# Sequence variants of a minibinder against UPF0235 protein P24_06182

The target was UPF0235 protein P24_06182 from Pseudomonadota.

Target sequence: MPDGLRVRIRLTPKAAADRIQGLIADDAGDASLKIGVTAPPEDGKANAALLKLLAKSWKLPKSDLTIVLGATDRRKTVEIAGDSGLLMRRLTDWLETIA

Starting binder sequence: MDLKERARRFLGMEPAPYDEEYEKVLNEFAEKYGKLRKSKNFKKEEAKKVLKDFIYKALNALVPGVSEKVIEKILKARMKEFEKEVDEIKKEKQ

Predicted starting complex, target first:
Amino acid sequence: MPDGLRVRIRLTPKAAADRIQGLIADDAGDASLKIGVTAPPEDGKANAALLKLLAKSWKLPKSDLTIVLGATDRRKTVEIAGDSGLLMRRLTDWLETIA
Amino acid sequence: MDLKERARRFLGMEPAPYDEEYEKVLNEFAEKYGKLRKSKNFKKEEAKKVLKDFIYKALNALVPGVSEKVIEKILKARMKEFEKEVDEIKKEKQ
């Protein structure tokens, strides 16, 4: 069976910089990763910038990342293709390195 | 929303396919937190302990030996909103 990992994102387009800003809980109490990108929201530009930033930050192929929910919403779910255990190890190691 | 879905939203990441051990952890949280929410003597400290236990177990179901720094980082990010939820539940019981 295919594996994978889903991660909740809160995206801010037209931000000052392309940056993963940290873990948050939103107004509904939902955990997500707060991310800003300089790209505007139109024509999927912010979504493309998001996936590019995540691929770079997580050192994963961009083709393994897909927005599976919330393509037109600030609240998105990104699915990472691959082994769930290895992916979770990578993300938890990465989480240790950020503020 | 049901309590298992609430648990998924506390963590913010989950295995894409069904994972038996992860589901057991979700079920355990839903049962423990559900009982606490119905209790007339609902205590914030017990609820916080249940959340901490859930996060620890959920991460370890997927990645054995996850660092305590990661667990604490996730807990810190969640605790403020969780405490608000607990406080609202307590007010409804009064």

All structures and changes in binding described here were computed, and none was measured.

## 1. V70->I

The binder replacement V70->I had a negative predicted effect relative to the starting sequence. In helix 4, V70 had rested against target T92 and E96. Isoleucine adds one carbon, which may have crowded a close fit, but the candidate could not be placed reliably on the target.

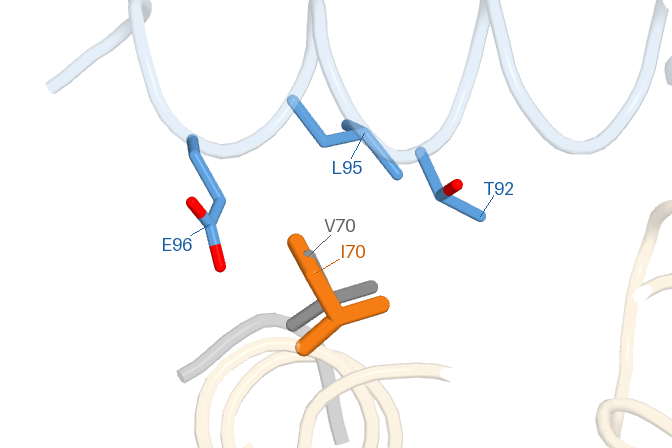
V70->I, with the old side chain in gray, the new one in orange and target T92, L95 and E96 in blue. In every panel, a dashed line is a polar contact in that particular model; a bond that most other predictions lack is treated as absent in the text.

## 2. F10->W

The candidate carrying F10->W in helix 1 came out behind in the prediction. Binder F10 had only grazed target A31, and the modelled complex with tryptophan was too uncertain to interpret. That marginal contact did not explain the loss.

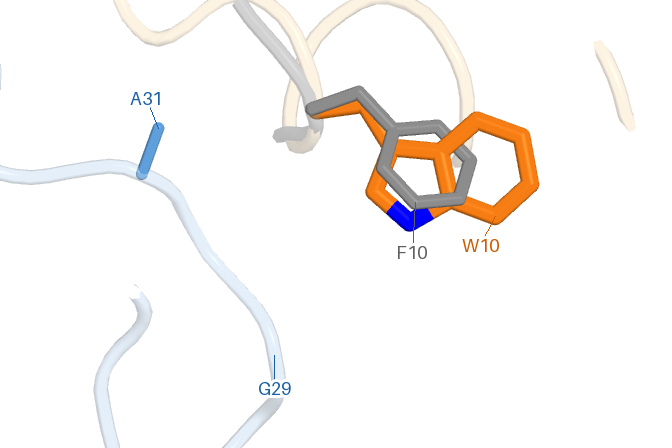
F10->W beside target G29 and A31.

## 3. F10->R

For F10->R, the predicted effect was also negative. No dependable arrangement emerged to show whether arginine kept the faint contact with target A31. Since both a larger ring and a charged chain fared worse, phenylalanine may have suited the binder's own packing.

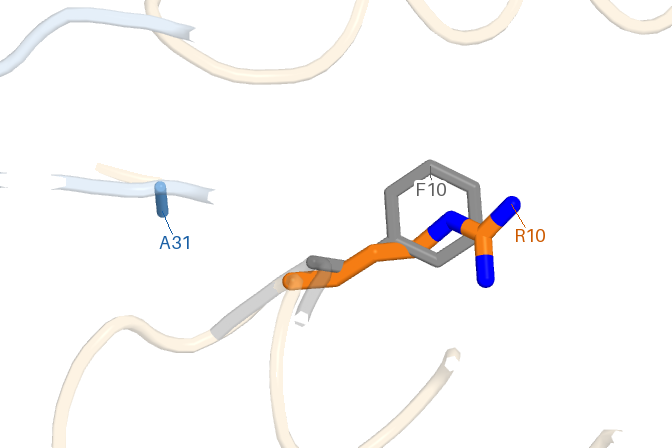
F10->R with target A31.

## 4. L62->A

With L62->A in helix 3, the binder came out far behind in the prediction. L62 had lain against target M88, a natural pairing of nonpolar side chains. The alanine candidate had no trustworthy placement, but shortening the side chain to a methyl group probably removed important hydrophobic packing.

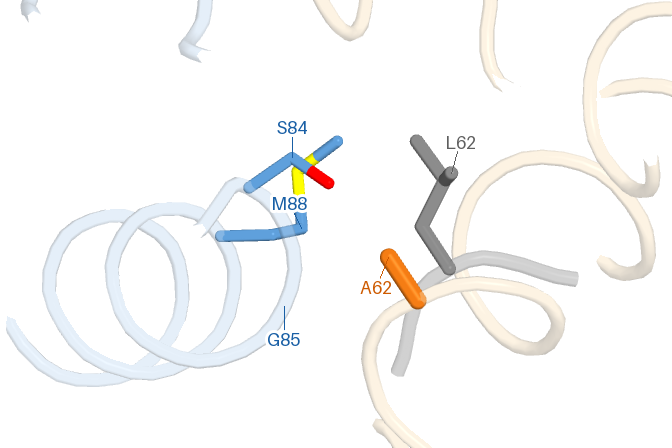
L62->A near target S84, G85 and M88.

## 5. R6->A

The predicted effect of R6->A, in binder helix 1, was negative. The arginine had donated a hydrogen bond to the backbone of target G29, which an alanine side chain cannot do. Losing a long, charged group beside this target loop was a plausible cause, although the new complex was not modelled with confidence.

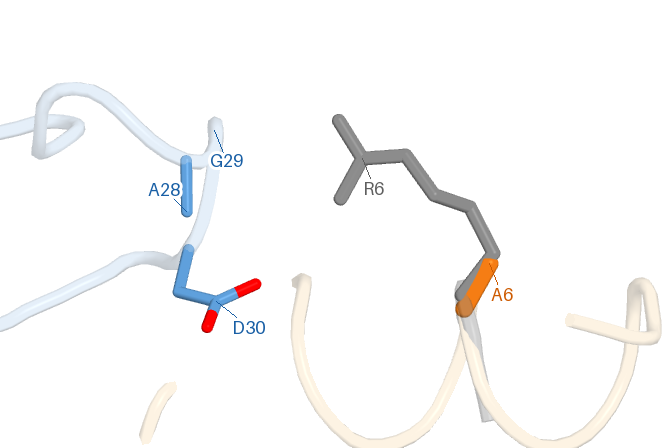
Binder R6->A alongside target A28, G29 and D30.

## 6. K69->E

K69->E in helix 4 came out behind in the prediction, leaving the starting binder as the parent sequence. K69 had lain against target E96. The position of the glutamate was uncertain, but a negative charge so near an acidic target residue could have caused repulsion.

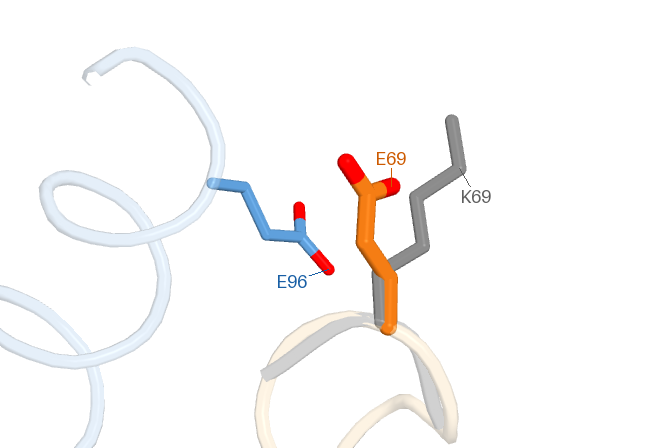
K69->E and target E96.

## 7. P17->G

The loop replacement P17->G had a positive predicted effect and was carried into the parent sequence. Binder P17 had packed against target D3, whereas glycine only brushed target P2 and D3. Added contact therefore did not account for the gain. Freedom from the proline ring may have let the adjoining binder strand settle more comfortably against the target.

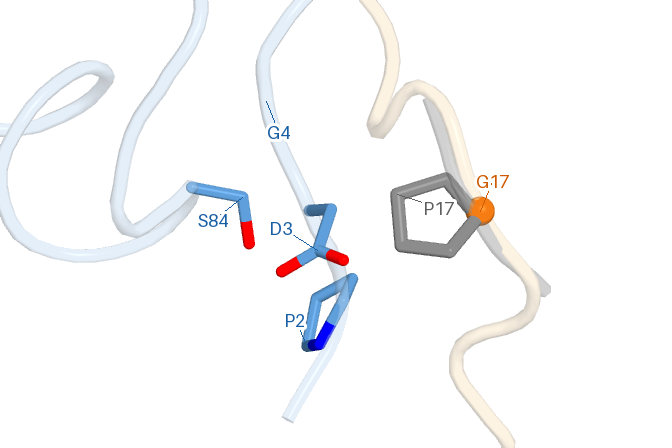
P17->G with target P2, D3, G4 and S84.

## 8. L59->F

In the prediction, L59->F in helix 3 came out about level with the new parent sequence and was not retained. Phenylalanine kept the leucine's contact with target M88 and also reached target T92, while binder M13 lost contact with target L95. The gain and the loss may have offset each other.

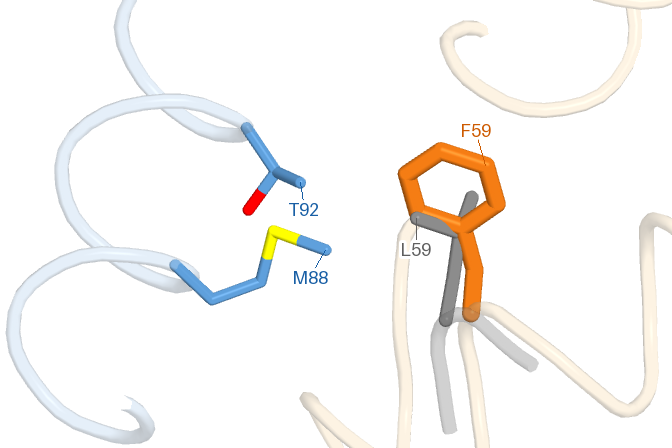
L59->F beside target M88 and T92.

## 9. I74->F

The candidate with I74->F in helix 4 came out far ahead in the prediction and became the parent sequence. I74 had scarcely reached target L23, but phenylalanine packed against both L23 and L95 of the target. The larger ring probably filled a hydrophobic space that isoleucine had left open.

Elsewhere, binder M13 gained contact with target L33 and lost it with L95, and binder A77 gained contact with target I24. The salt bridge from binder E5 to target R8 disappeared, as did the hydrogen bond from binder R6 to target G29. Better nonpolar packing apparently outweighed these polar losses.

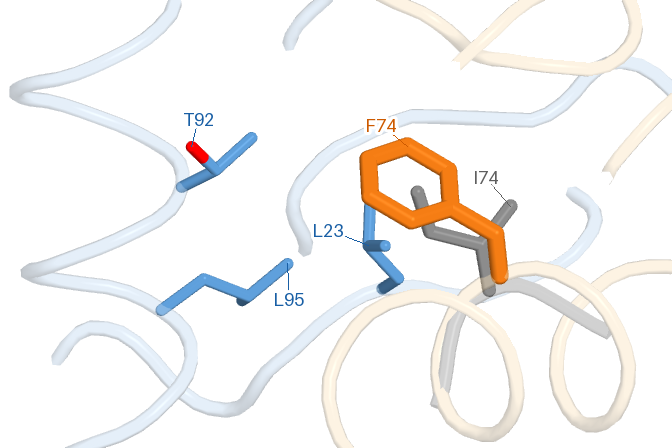
I74->F with target L23, T92 and L95.

## 10. M13->I

M13->I, in strand 1 of the binder, had a negative predicted effect. Methionine had contacted target V7, L33, M88 and L91. Isoleucine kept V7 and M88 and added target L5, but no longer reached L33 or L91, and binder A16 traded contact with target R6 for L5. Both side chains are nonpolar, so the reach and flexibility of unbranched methionine probably made the difference.

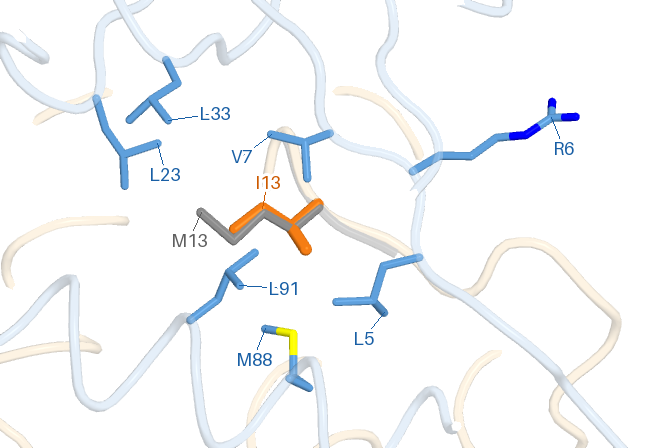
M13->I among target L5, V7, L33, M88 and L91.

## 11. E14->Q

The predicted effect of E14->Q in strand 1 was neutral, and the parent sequence was kept. Both residues formed a backbone-to-backbone hydrogen bond with target R6, and binder R78 gained a contact with target G29. Strand pairing of this kind uses main-chain atoms, which may explain why the side-chain charge mattered little.

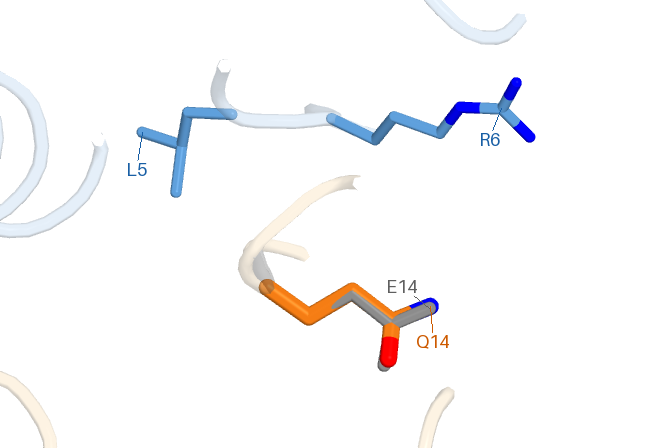
E14->Q next to target L5 and R6.

## 12. P64->I

P64->I, in the loop after helix 3, left the candidate behind in the prediction. The backbone of P64 had formed a hydrogen bond with target R89, whereas isoleucine made no persistent target contact. A salt bridge between binder R6 and target D30 was also lost. Proline's rigidity may have held the loop in a shape suited to the hydrogen bond.

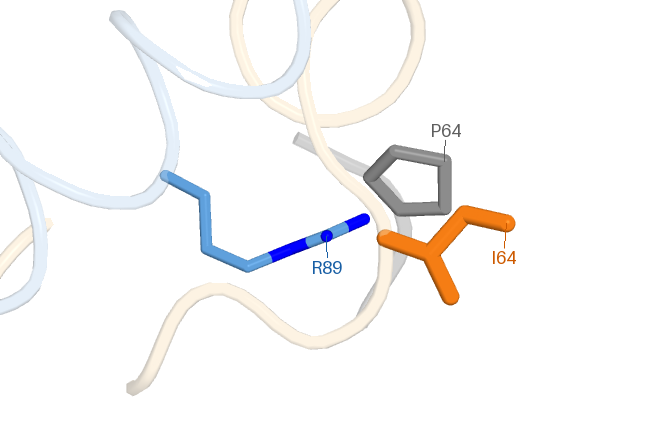
P64->I with target R89.

## 13. A77->L

A77->L in helix 4 made no appreciable difference to the prediction and was not carried forward. Alanine had packed against target L23 and I24 and shared a backbone hydrogen bond with target A25. Leucine instead lay against target I24, A25 and A31.

Binder A16, L59 and V66 gained contacts with target L5, M88 and T92, respectively, while binder M13 lost target V7, L33 and L91. The larger residue seemed to redistribute the packing without improving it.

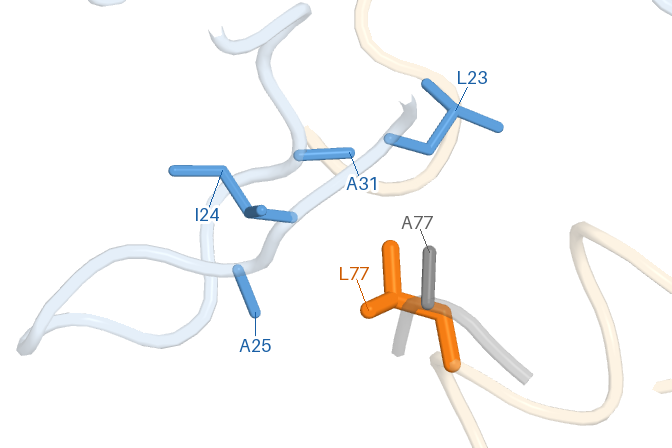
A77->L beside target L23, I24, A25 and A31.

## 14. A77->Y

At the same position, A77->Y had a negative predicted effect. Tyrosine touched target L23, I24, A25 and A31, a broader surface than alanine had covered, but lacked the backbone hydrogen bond to A25. Leucine had also lacked that bond without a net penalty, so the bulk or polar hydroxyl of tyrosine was a likelier cause.

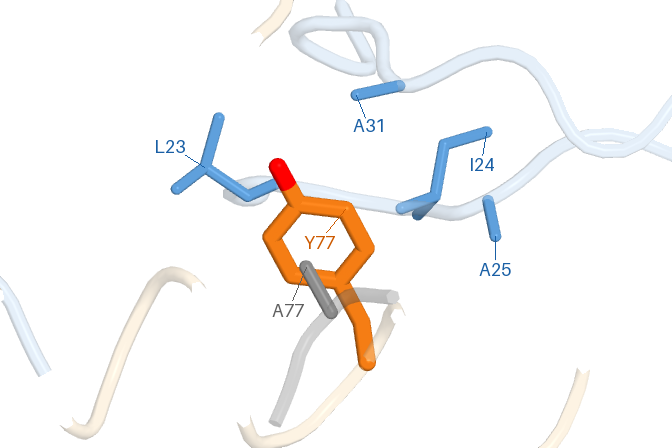
A77->Y with target L23, I24, A25 and A31.

## 15. E81->S

The E81->S candidate came out roughly even with the parent sequence in the prediction and was set aside. In helix 4, E81 had rested on target A25 and G29, which the shorter serine only skimmed. These contacts, neither of which offered glutamate a charged partner, appeared to contribute little.

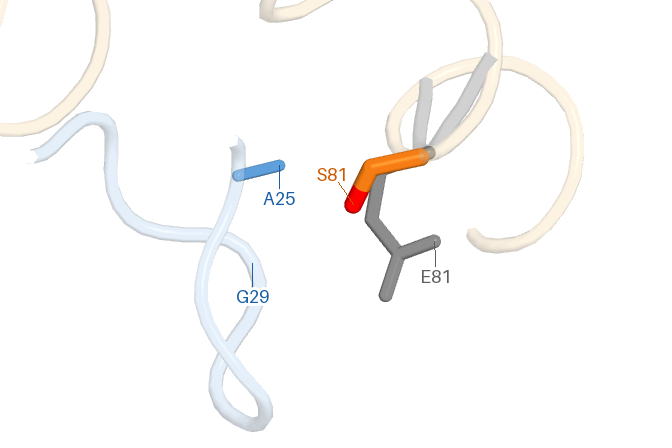
E81->S near target A25 and G29.

## 16. K90->L

For K90->L, near the end of helix 4, the predicted effect was positive, and the replacement joined the parent sequence. Neither lysine nor leucine made lasting contact with the target, so the interface offered no explanation. Leucine favors helices and might have stabilized the binder itself.

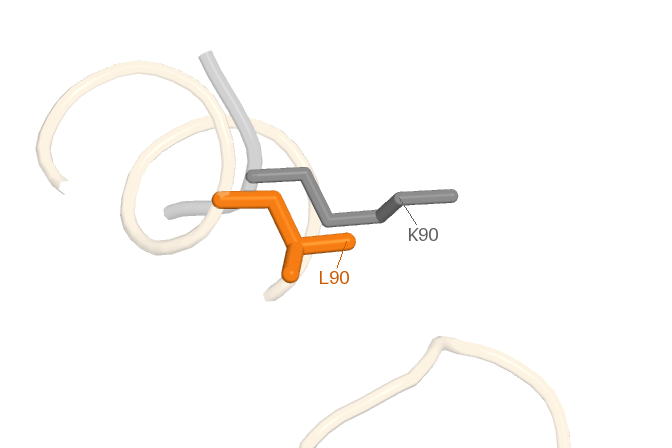
K90->L, with no target residue close enough to be drawn.

## 17. K69->A

K69->A had a neutral predicted effect and was not adopted. Alanine lay against target E96, as lysine had. The positive charge therefore seemed dispensable, which suggested that the earlier setback with K69->E arose from adding an acidic group, although the parent sequence had changed in between.

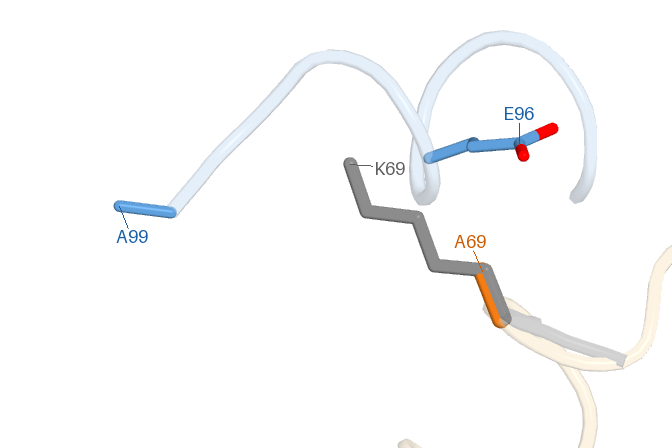
K69->A beside target E96 and A99.

## 18. K73->I

With K73->I in helix 4, the prediction was essentially unchanged, and lysine was retained. K73 had packed against target L95 and hydrogen-bonded to its backbone, whereas isoleucine contacted target A99. Binder P15 also lost contact with target S84, and binder R78 lost its hydrogen bond to the backbone of target G29. Either the new nonpolar contact compensated or the lost interactions counted for little.

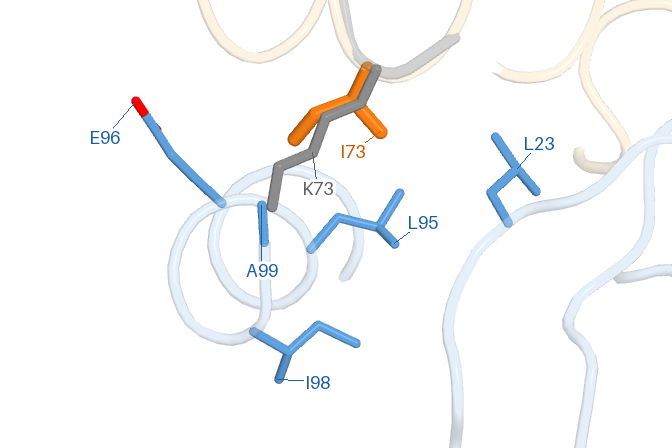
K73->I with target L23, L95, E96, I98 and A99.

## 19. K69->H

The K69->H candidate came out neither ahead nor behind in the prediction, so the parent sequence stood. Histidine preserved the contact with target E96, while binder K73 stopped packing against target L95. The similar results for lysine, alanine and histidine suggested that size and shape mattered little at binder position 69.

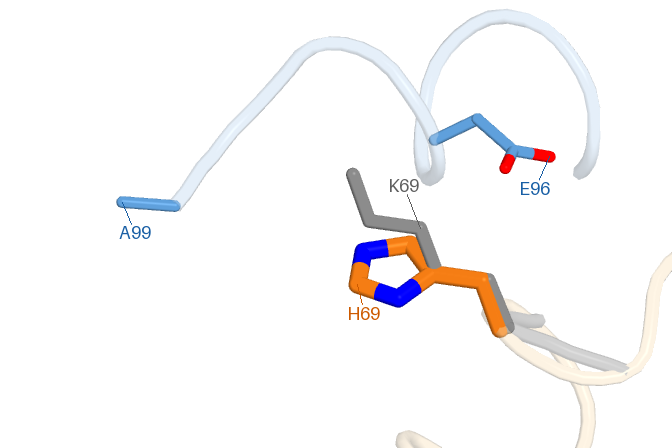
K69->H near target E96 and A99.

## Final design and predicted preferences

The best design carried P17->G/I74->F/K90->L. It came out far ahead of the starting binder in the prediction, and its interface was modelled with confidence.

Final binder sequence: MDLKERARRFLGMEPAGYDEEYEKVLNEFAEKYGKLRKSKNFKKEEAKKVLKDFIYKALNALVPGVSEKVIEKFLKARMKEFEKEVDEILKEKQ

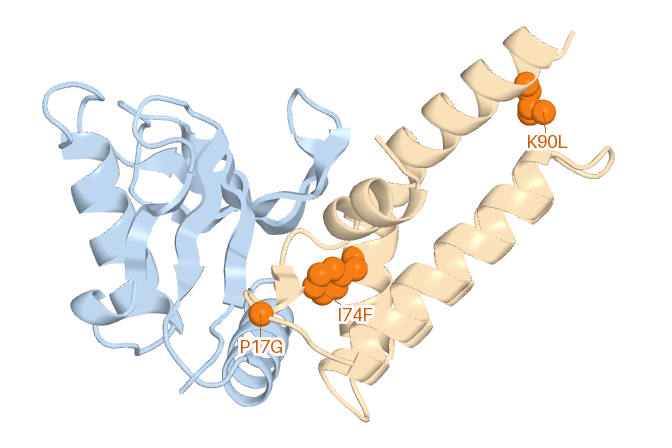
The final complex, with the target in pale blue, the binder in pale orange and the side chains changed by P17->G/I74->F/K90->L as orange spheres.

The predictions favored a binder that covered the target's nonpolar surface with side chains of suitable size and shape. The main binder positions were 74, with an aromatic ring against target L23 and L95; 62, with leucine against target M88; and 13, with a flexible methionine reaching target V7, L33, M88 and L91. A compact valine suited position 70, against target T92 and E96, and alanine sufficed at 77, where leucine was tolerated.

Around this core, the favored design paired its backbone at G12, E14 and A16 with that of target R8, R6 and G4. Binder R6 and R9 formed salt bridges with target D30, and the backbone of binder P64 bonded to target R89. Glycine at binder position 17 and leucine at 90 were preferred despite little or no target contact, while positions 14, 59, 73 and 81 accepted the replacements tried.

The predictions disfavored shortening binder L62 or R6 to alanine, placing isoleucine at 13, 64 or 70, exchanging F10 for tryptophan or arginine, introducing tyrosine at 77, and setting a glutamate at 69 beside target E96.